The target was a transcriptional regulator from Archaea, possibly a single domain of the full protein. Its binding site combined a helical surface with neighbouring strands and loops.

Target sequence: MDGANNGKMQEERYAIDERRQVVDKILNALADKYNRLILTSTIDEPKSALQISKEHGIPASTVYRKLHMLEKDGLIKVDGSVIDNGKRYYLYKSNIKAINIIFTMNTLKVDVILNKDMKRSAYW

Starting binder, 63 residues: EVEFEEIKKIAEIFVNALEKGREDWEEPFHDFLRKIPPEEVEEFFKYFEKKEKEVKKQYKKKQ

Structure prediction before any mutation:
């Protein structure tokens, strides 16, 4: 009996911990000005790290660091690559399109609107 | 099991490749970051950003 109840409580704790971790990841990411620029500039078009660096005046090393952390947190993804002079460059695209945050005395709620794949250029 | 001194050497290699142009470094760079533990990634970027600043200073002075 205790084993079954303990397993159920562990499962609920894992789900709660995962939800808090996701909320914390999103809030921490949005607090960073460079993360906001990277995410918003890659909603509609996938971009390479060097393209992002050039467009926003962000040091290339910083862009690579932010992209690595954003990808690890699931907020951005590699959405293809291009070959230029025989070399492969990754293209990054935001996984999120919009985020709603409601913070009150009793509530912290973060709703994520996922970015749909615009490569579904079926309109064409 | 990557030693700190190896991390610094790798960061220098990638900074130099980054500053010299678009040679084929980005794919190995991405692969490297995925292989090492998260705490070593933090150490790598600490040194990578520091070294980039140093190289940019040298590059600016040559102009």
């Amino acid at each position: 009996m205790d084993g079954a109840n303990n397993g159920k409580m562990q499962e609920e704790r894992y789900a709660i911990d995962e939800r808090r971790q996701v909320v914390d990841k999103i809030l921490n990411a949005l607090a960073d000005k460079y993360n906001r620029l990277i995410l918003t500039s890659t909603i509609d078009e996938p971009k390479s790290a060097l393209q992002i660096s050039k467009e926003h005046g962000i040091p290339a090393s910083t862009v690579y660091r932010k992209l690595h952390m954003l990808e690890k947190d699931g907020l951005i993804k590699v959405d293809g690559s291009v070959i230029d002079n025989g070399k492969r460059y990754y293209l990054y695209k935001s996984n999120i399109k919009a985020i709603n945050i409601i913070f009150t005395m009793n509530t912290l709620k973060v709703d994520v609107i996922l970015n749909k794949d615009m490569k579904r250029s079926a309109y064409w | 099991e990557v030693e700190f001194e190896e991390i610094k050497k790798i960061a220098e290699i990638f900074v130099n490749a980054l500053e010299k142009g678009r040679e084929d470094w980005e794919e190995p760079f991405h692969d490297f970051l995925r292989k090492i533990p998260p705490e070593e990634v933090e150490e790598f970027f600490k040194y990578f950003e520091k070294k980039e600043k140093e190289v940019k200073k040298q590059y600016k002075k040559k102009q």

The site included target L50 and the stretch from P59 to K72, with K87 to Y92 alongside. The binder met it mainly through helices 2 and 3 and the loop before helix 2. Each design was made from, and compared with, the best so far, called the parent. Nothing was tested at the bench: all structures and binding effects were model predictions.

## Design 1: V41F/E42A

V41F/E42A came out behind in the prediction. In helix 3, V41 had packed against target H68, while E42 only grazed target M69. The variant could not be placed reliably, so crowding by the larger phenylalanine remained a conjecture.

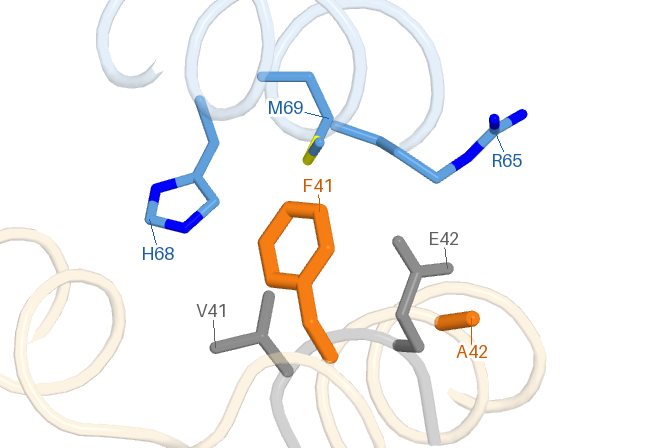
V41F/E42A near target R65, H68 and M69, with old side chains gray, new ones orange and target residues blue. Only one of the repeated predictions is pictured each time, with dashes for its possible hydrogen bonds; the text goes by what most predictions agree on, which may be fewer bonds.

## Design 2: H30A/F45Q

With H30A/F45Q, predicted binding was reduced. H30 had hydrogen-bonded to target E71 and rested on Y90, while F45 lay against target Y64, R65 and H68. No dependable pose emerged, and the loss of either ring could have been responsible.

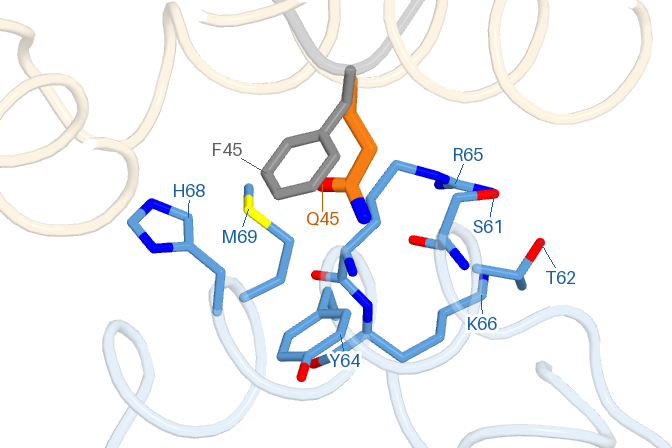
F45Q overlaid on the parent's pose, near target Y64, R65 and H68.

## Design 3: E26D/E27L/L33I/V41E

E26D/E27L/L33I/V41E improved predicted binding and became the parent. In the loop, the shorter D26 kept the hydrogen bond to target Y64 and added one to the Y90 backbone. L27 packed on target R88 and Y90, and I33 on Y64 and H68, where their predecessors had made only glancing contact. E41 retained valine's packing on target H68 while adding a hydrogen bond to it and a salt bridge to K72. Any of these could have contributed.

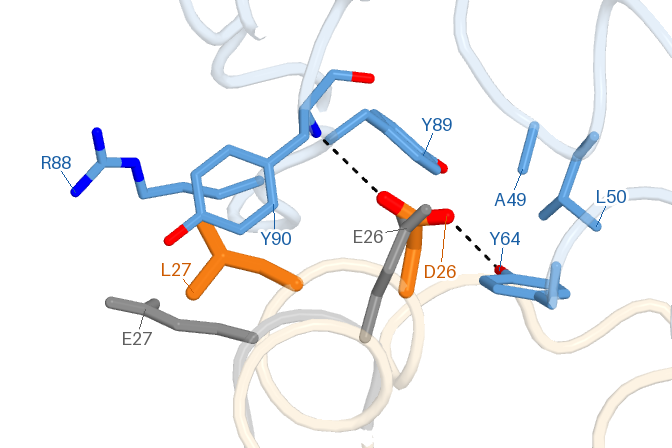
E26D/E27L with target Y64, R88, Y89 and Y90.

## Design 4: E23I/L27F/R34K/E42D

E23I/L27F/R34K/E42D fell behind the parent in the prediction. I23 packed on target Y89 but gave up glutamate's contact with L50 and salt bridge to K54. F27 lost leucine's packing on the target strand. K34 scarcely reached target E71, whereas arginine had paired with it and hydrogen-bonded to Y92. Position 42 made no lasting contact either way.

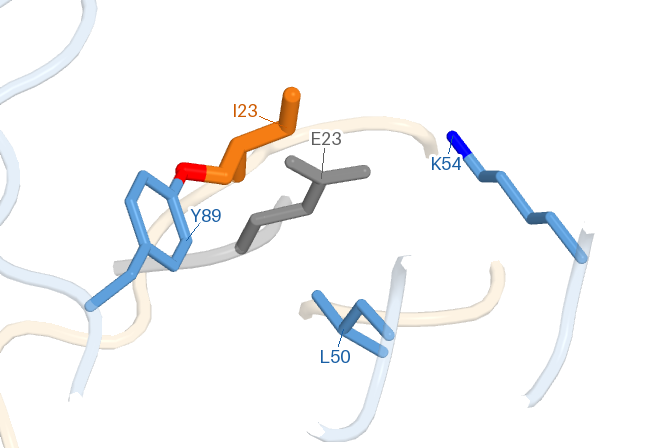
E23I with target L50, K54 and Y89.

## Design 5: F14H/W25S/H30V/K62S

The prediction put F14H/W25S/H30V/K62S ahead, and all four changes were carried forward. Unlike tryptophan, S25 hydrogen-bonded to the backbone of target R88, and binder D26 gained a backbone-to-backbone bond with the same residue. V30 kept histidine's packing on target Y64 and Y90 but lost Y92. H14 touched target Y64 more lightly than phenylalanine had, and position 62 stayed clear. Closer pairing of loop and strand may have outweighed the losses.

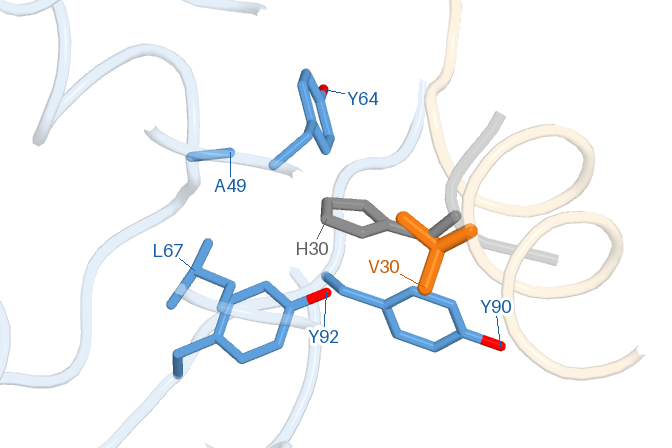
H30V among target Y64, L67, Y90 and Y92.

## Design 6: E23A/S25T/R34K/F45L

Predicted binding dropped sharply with E23A/S25T/R34K/F45L. E23 had been marginal, but S25 had bonded to the target R88 backbone, R34 had paired with target E71, and F45 had covered target Y64, R65 and H68. Even conservative replacements can alter reach and shape, though without a trustworthy pose the cause stayed open.

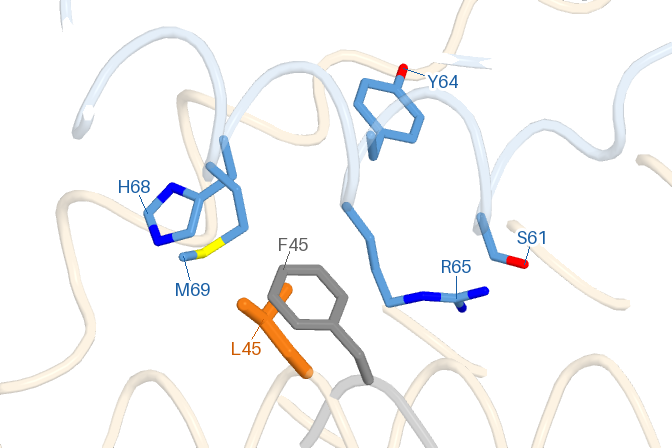
F45L with target Y64, R65, H68 and M69.

## Design 7: F48Q/E49I

F48Q/E49I came out far behind in the prediction. F48 had packed on target S61 and Y64, whereas E49 only brushed S61. The complex was too uncertain to interpret, but exchanging an aromatic ring for a polar amide plausibly cost packing.

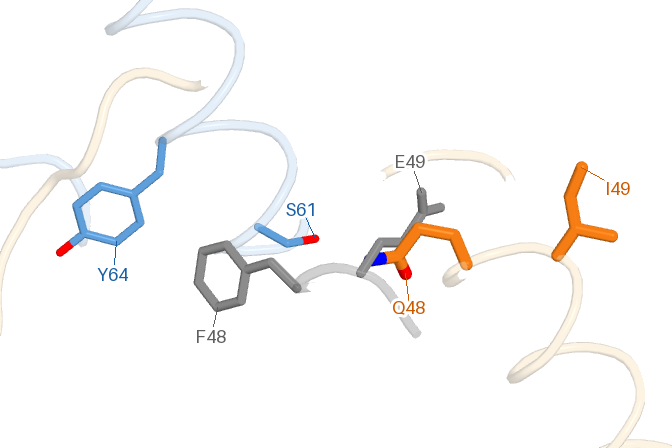
F48Q/E49I overlaid on the parent's pose, beside target S61 and Y64.

## Design 8: I33T/R34N

I33T/R34N greatly reduced predicted binding. In helix 2, T33 still packed on target H68 and added a hydrogen bond involving backbone, but the short, neutral N34 lost arginine's salt bridge to target E71. The binder shifted, breaking the bonds from S25 to target R88 and from D26 to target Y64. New contacts, including binder E42 with target R65, apparently did not compensate.

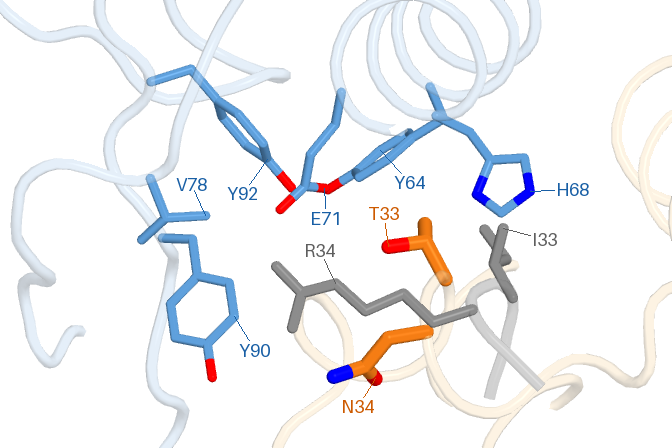
I33T/R34N with target Y64, H68, E71 and Y92.

## Design 9: S25G/E41Q/F45W/E49R

For S25G/E41Q/F45W/E49R, predicted binding was much reduced. The binder adopted a different pose, in which W45 still covered target Y64, R65 and H68. However, G25 lost the bond to target R88, and neutral Q41 lost both the H68 hydrogen bond and the K72 salt bridge. R49 found no stable partner, and its charge may have been unwelcome near target R65.

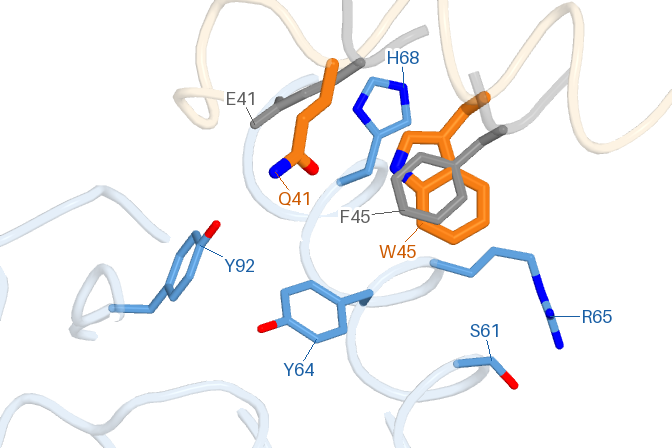
F45W/E41Q near target Y64, R65 and H68, with the parent overlaid on the new pose.

## Design 10: E23R/S25A

E23R/S25A came out behind in the prediction. R23 replaced a marginal contact with a salt bridge to target D84, but lay near the like charge of target K54. A25 lost serine's bond to the target R88 backbone, and binder D26 lost its own, suggesting that the hydroxyl had helped hold the loop against the strand.

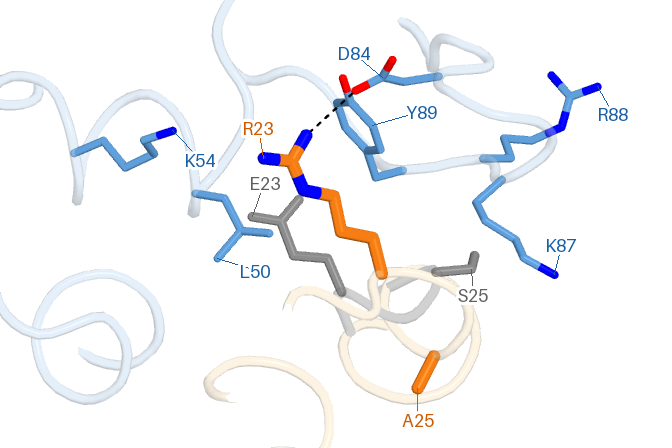
E23R/S25A with target K54, D84, R88 and Y89.

## Design 11: F29W/F45I

A large reduction in predicted binding followed F29W/F45I. Both phenylalanines had packed on target Y64, with F45 also covering R65 and H68. A larger ring at 29 or a branched side chain at 45 may have fitted poorly, but no reliable pose was available to distinguish them.

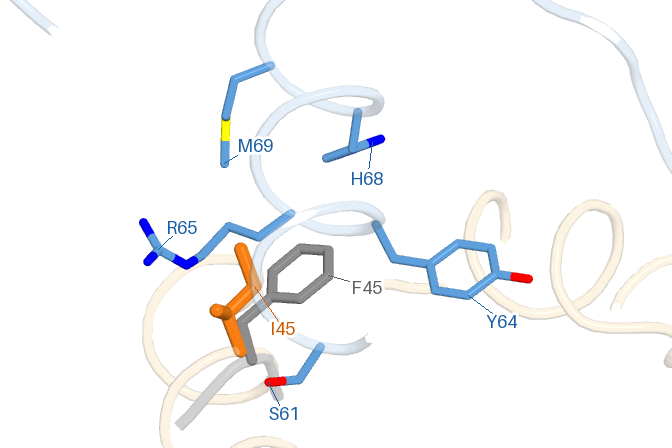
F45I overlaid on the parent's pose, near target Y64, R65 and H68.

## Design 12: E23Q/D26E/E41D/E49D

E23Q/D26E/E41D/E49D finished far behind in the prediction. Positions 23 and 49 had contributed little contact, whereas D26 had bonded to target Y64, R88 and Y90, and E41 to target H68 and K72. The binder's placement became uncertain. Since both of these positions stayed acidic, side-chain length may have mattered as well as charge.

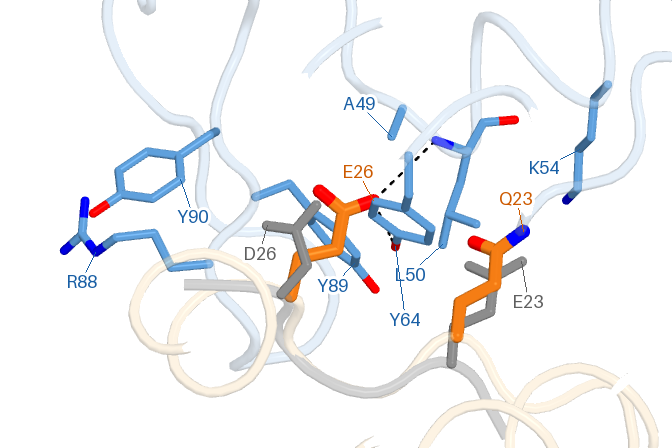
D26E/E23Q with target K54, Y64, R88, Y89 and Y90.

## Design 13: E23P/K46D

Predicted binding improved with E23P/K46D, which became the parent. Where glutamate had only skimmed the target, P23 packed on target L50 and made a backbone hydrogen bond to Y89. D46 formed a salt bridge with target R65, which lysine could not do, and binder E49 paired with R65 too. Both a stiffer loop and better charge matching were plausible reasons.

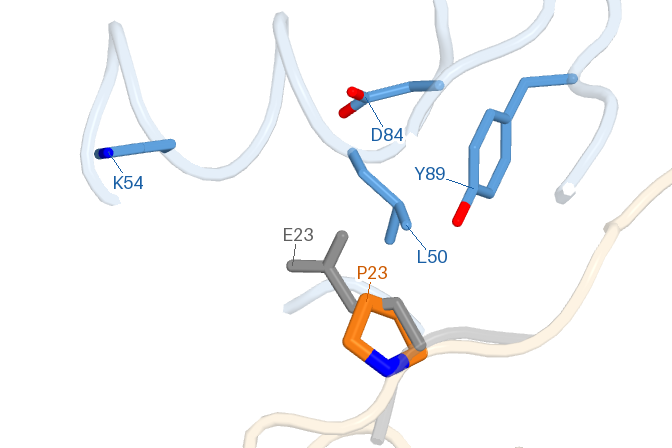
E23P with target L50, K54, D84 and Y89.

## Design 14: E49F/E52V

E49F/E52V left predicted binding greatly reduced. E49 had paired with target R65, and E52 had hydrogen-bonded to target S61 and the backbone of A60 and S61, at the start of a target helix where a carboxylate is well suited. Neither hydrophobic side chain could supply such bonds, and no convincing pose was found.

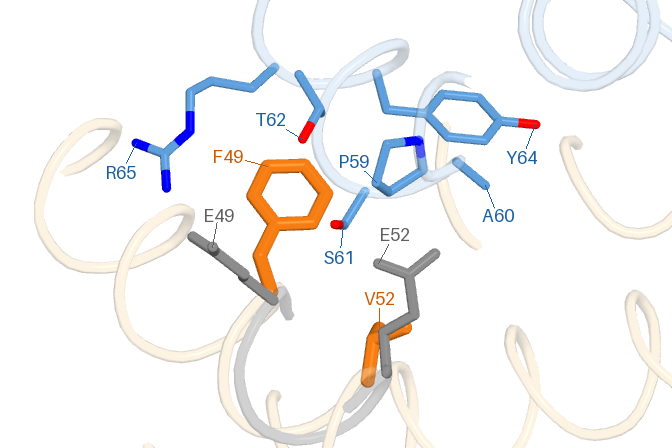
E52V/E49F overlaid on the parent's pose, near target A60, S61 and R65.

## Design 15: D24V/K53A

D24V/K53A came out ahead in the prediction and was carried forward. V24 gave up aspartate's salt bridge to target K87 and took over the L50 packing and Y89 backbone bond from binder P23, which now rested on K87. Position 53 had no lasting contact before or after. The hydrophobic L50 surface probably suited valine, although that change was not tested alone.

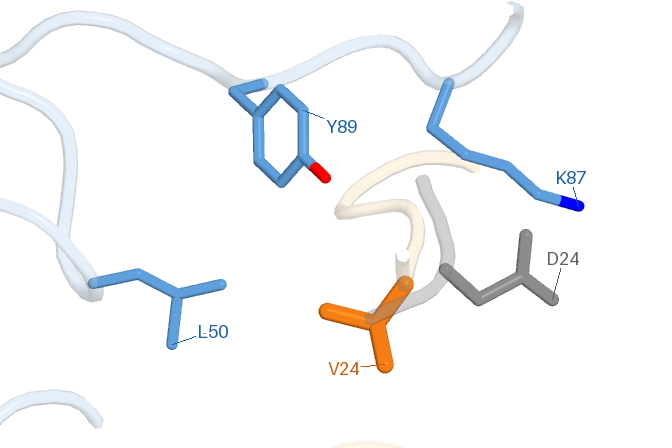
D24V with target L50, K87 and Y89.

## Design 16: I10V/F29I/D31S/D46E

The prediction placed I10V/F29I/D31S/D46E far behind. I10 had lain off the interface, but F29 had packed on target Y64, D31 had hydrogen-bonded to target Y90, and D46 had paired with target R65. With three contacts altered and the pose unresolved, no single cause could be assigned.

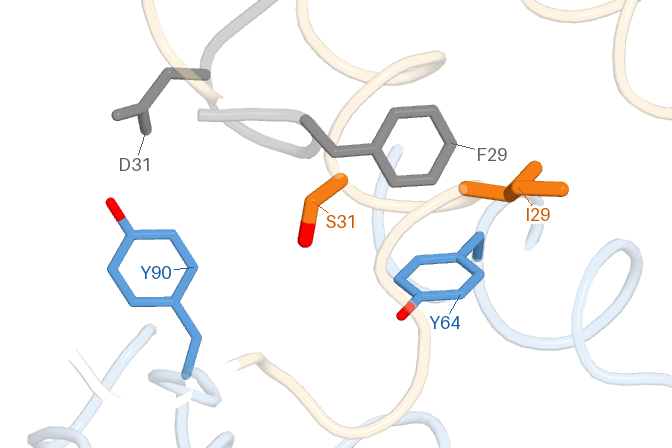
F29I/D31S overlaid on the parent's pose, beside target Y64 and Y90.

## Design 17: E1G/I13A

E1G/I13A left predicted binding essentially unchanged, and the parent was retained. Neither position engaged the target before or after. A new hydrogen bond from binder E49 to target T62 brought no evident benefit.

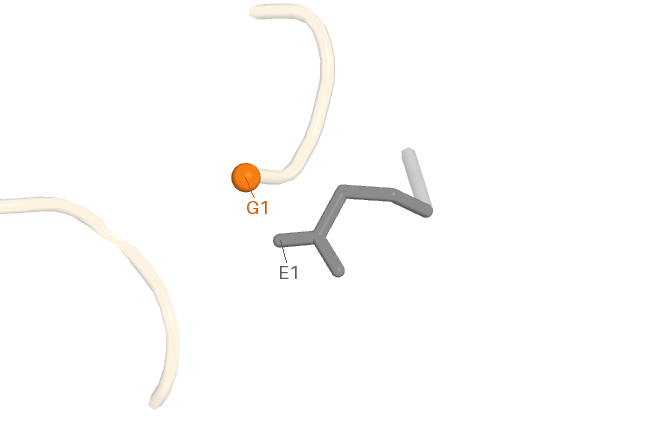
E1G with the parent overlaid on the new pose and no target residue close enough to draw.

## Design 18: L18E/I33S/E41D/E52Q

With L18E/I33S/E41D/E52Q, predicted binding fell steeply. L18 and I33 had packed on target L50 and H68, respectively, and both became polar. The acid that had reached target H68 and K72 was shortened, and the one bonded to target A60 and S61 was neutralized. No reliable pose showed which mattered most.

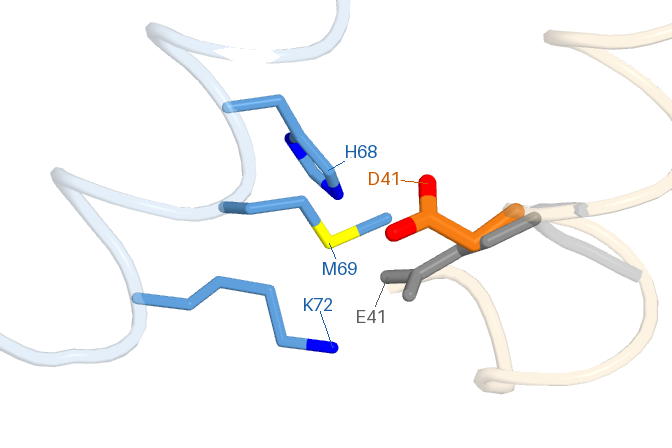
E41D overlaid on the parent's pose, near target H68, M69 and K72.

## Design 19: D31L/K56Q

D31L/K56Q came out far behind in the prediction. D31 had packed on and hydrogen-bonded to target Y90, while K56 only grazed target P59. Leucine's inability to accept that bond was the likelier explanation, though the binder could not be placed with certainty.

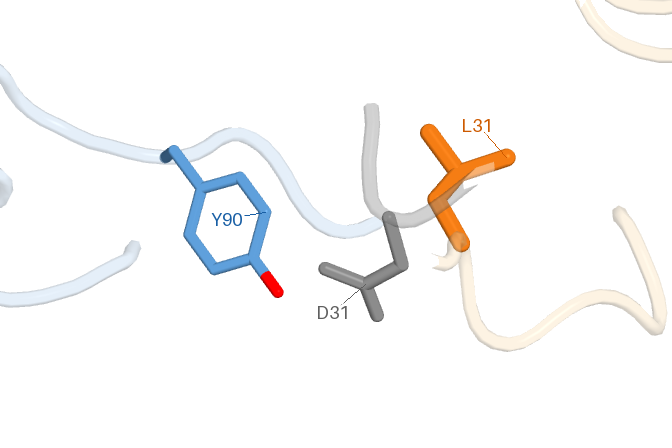
D31L overlaid on the parent's pose, beside target Y90.

## The resulting binder

Design 15 was the best overall, accumulating the changes of designs 3, 5, 13 and 15. It came out far ahead of the starting binder in the prediction, with a confidently modelled interface.

Final sequence: EVEFEEIKKIAEIHVNALEKGRPVSDLPFVDFIRKIPPEEEEEFFDYFEKKEAEVKKQYKKSQ

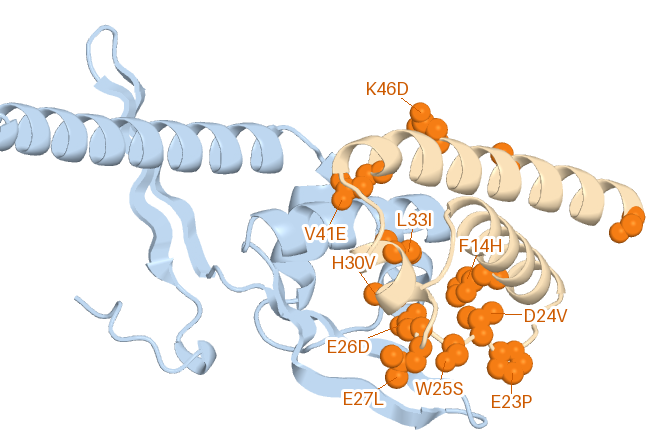
The final complex, with the target pale blue, the binder pale orange and side chains differing from the start as orange spheres.

Because changes always came in groups, preferences at single positions remained inferences. The predictions favored a hydrophobic core on the target helix, with binder F29, V30, F45 and F48 around target Y64, and I33 and F45 on H68. Around it they favored matched charges: binder E41 for target K72 and H68, D46 and E49 for R65, and R34 for E71, with E52 bonding to A60 and S61.

Along the target strand, they favored a loop with proline at 23, a small hydroxyl at 25 and a short acid at 26, bonding to the backbone from target R88 to Y90. Binder L18 and V24 covered target L50, while L27 packed on target Y90 and D31 hydrogen-bonded to it.

The changes to avoid were those recurring in designs with reduced predicted binding: replacing F29 or F45, shortening or neutralizing E41, making position 33 polar, and giving up S25, D31, R34 or the acids at 49 and 52.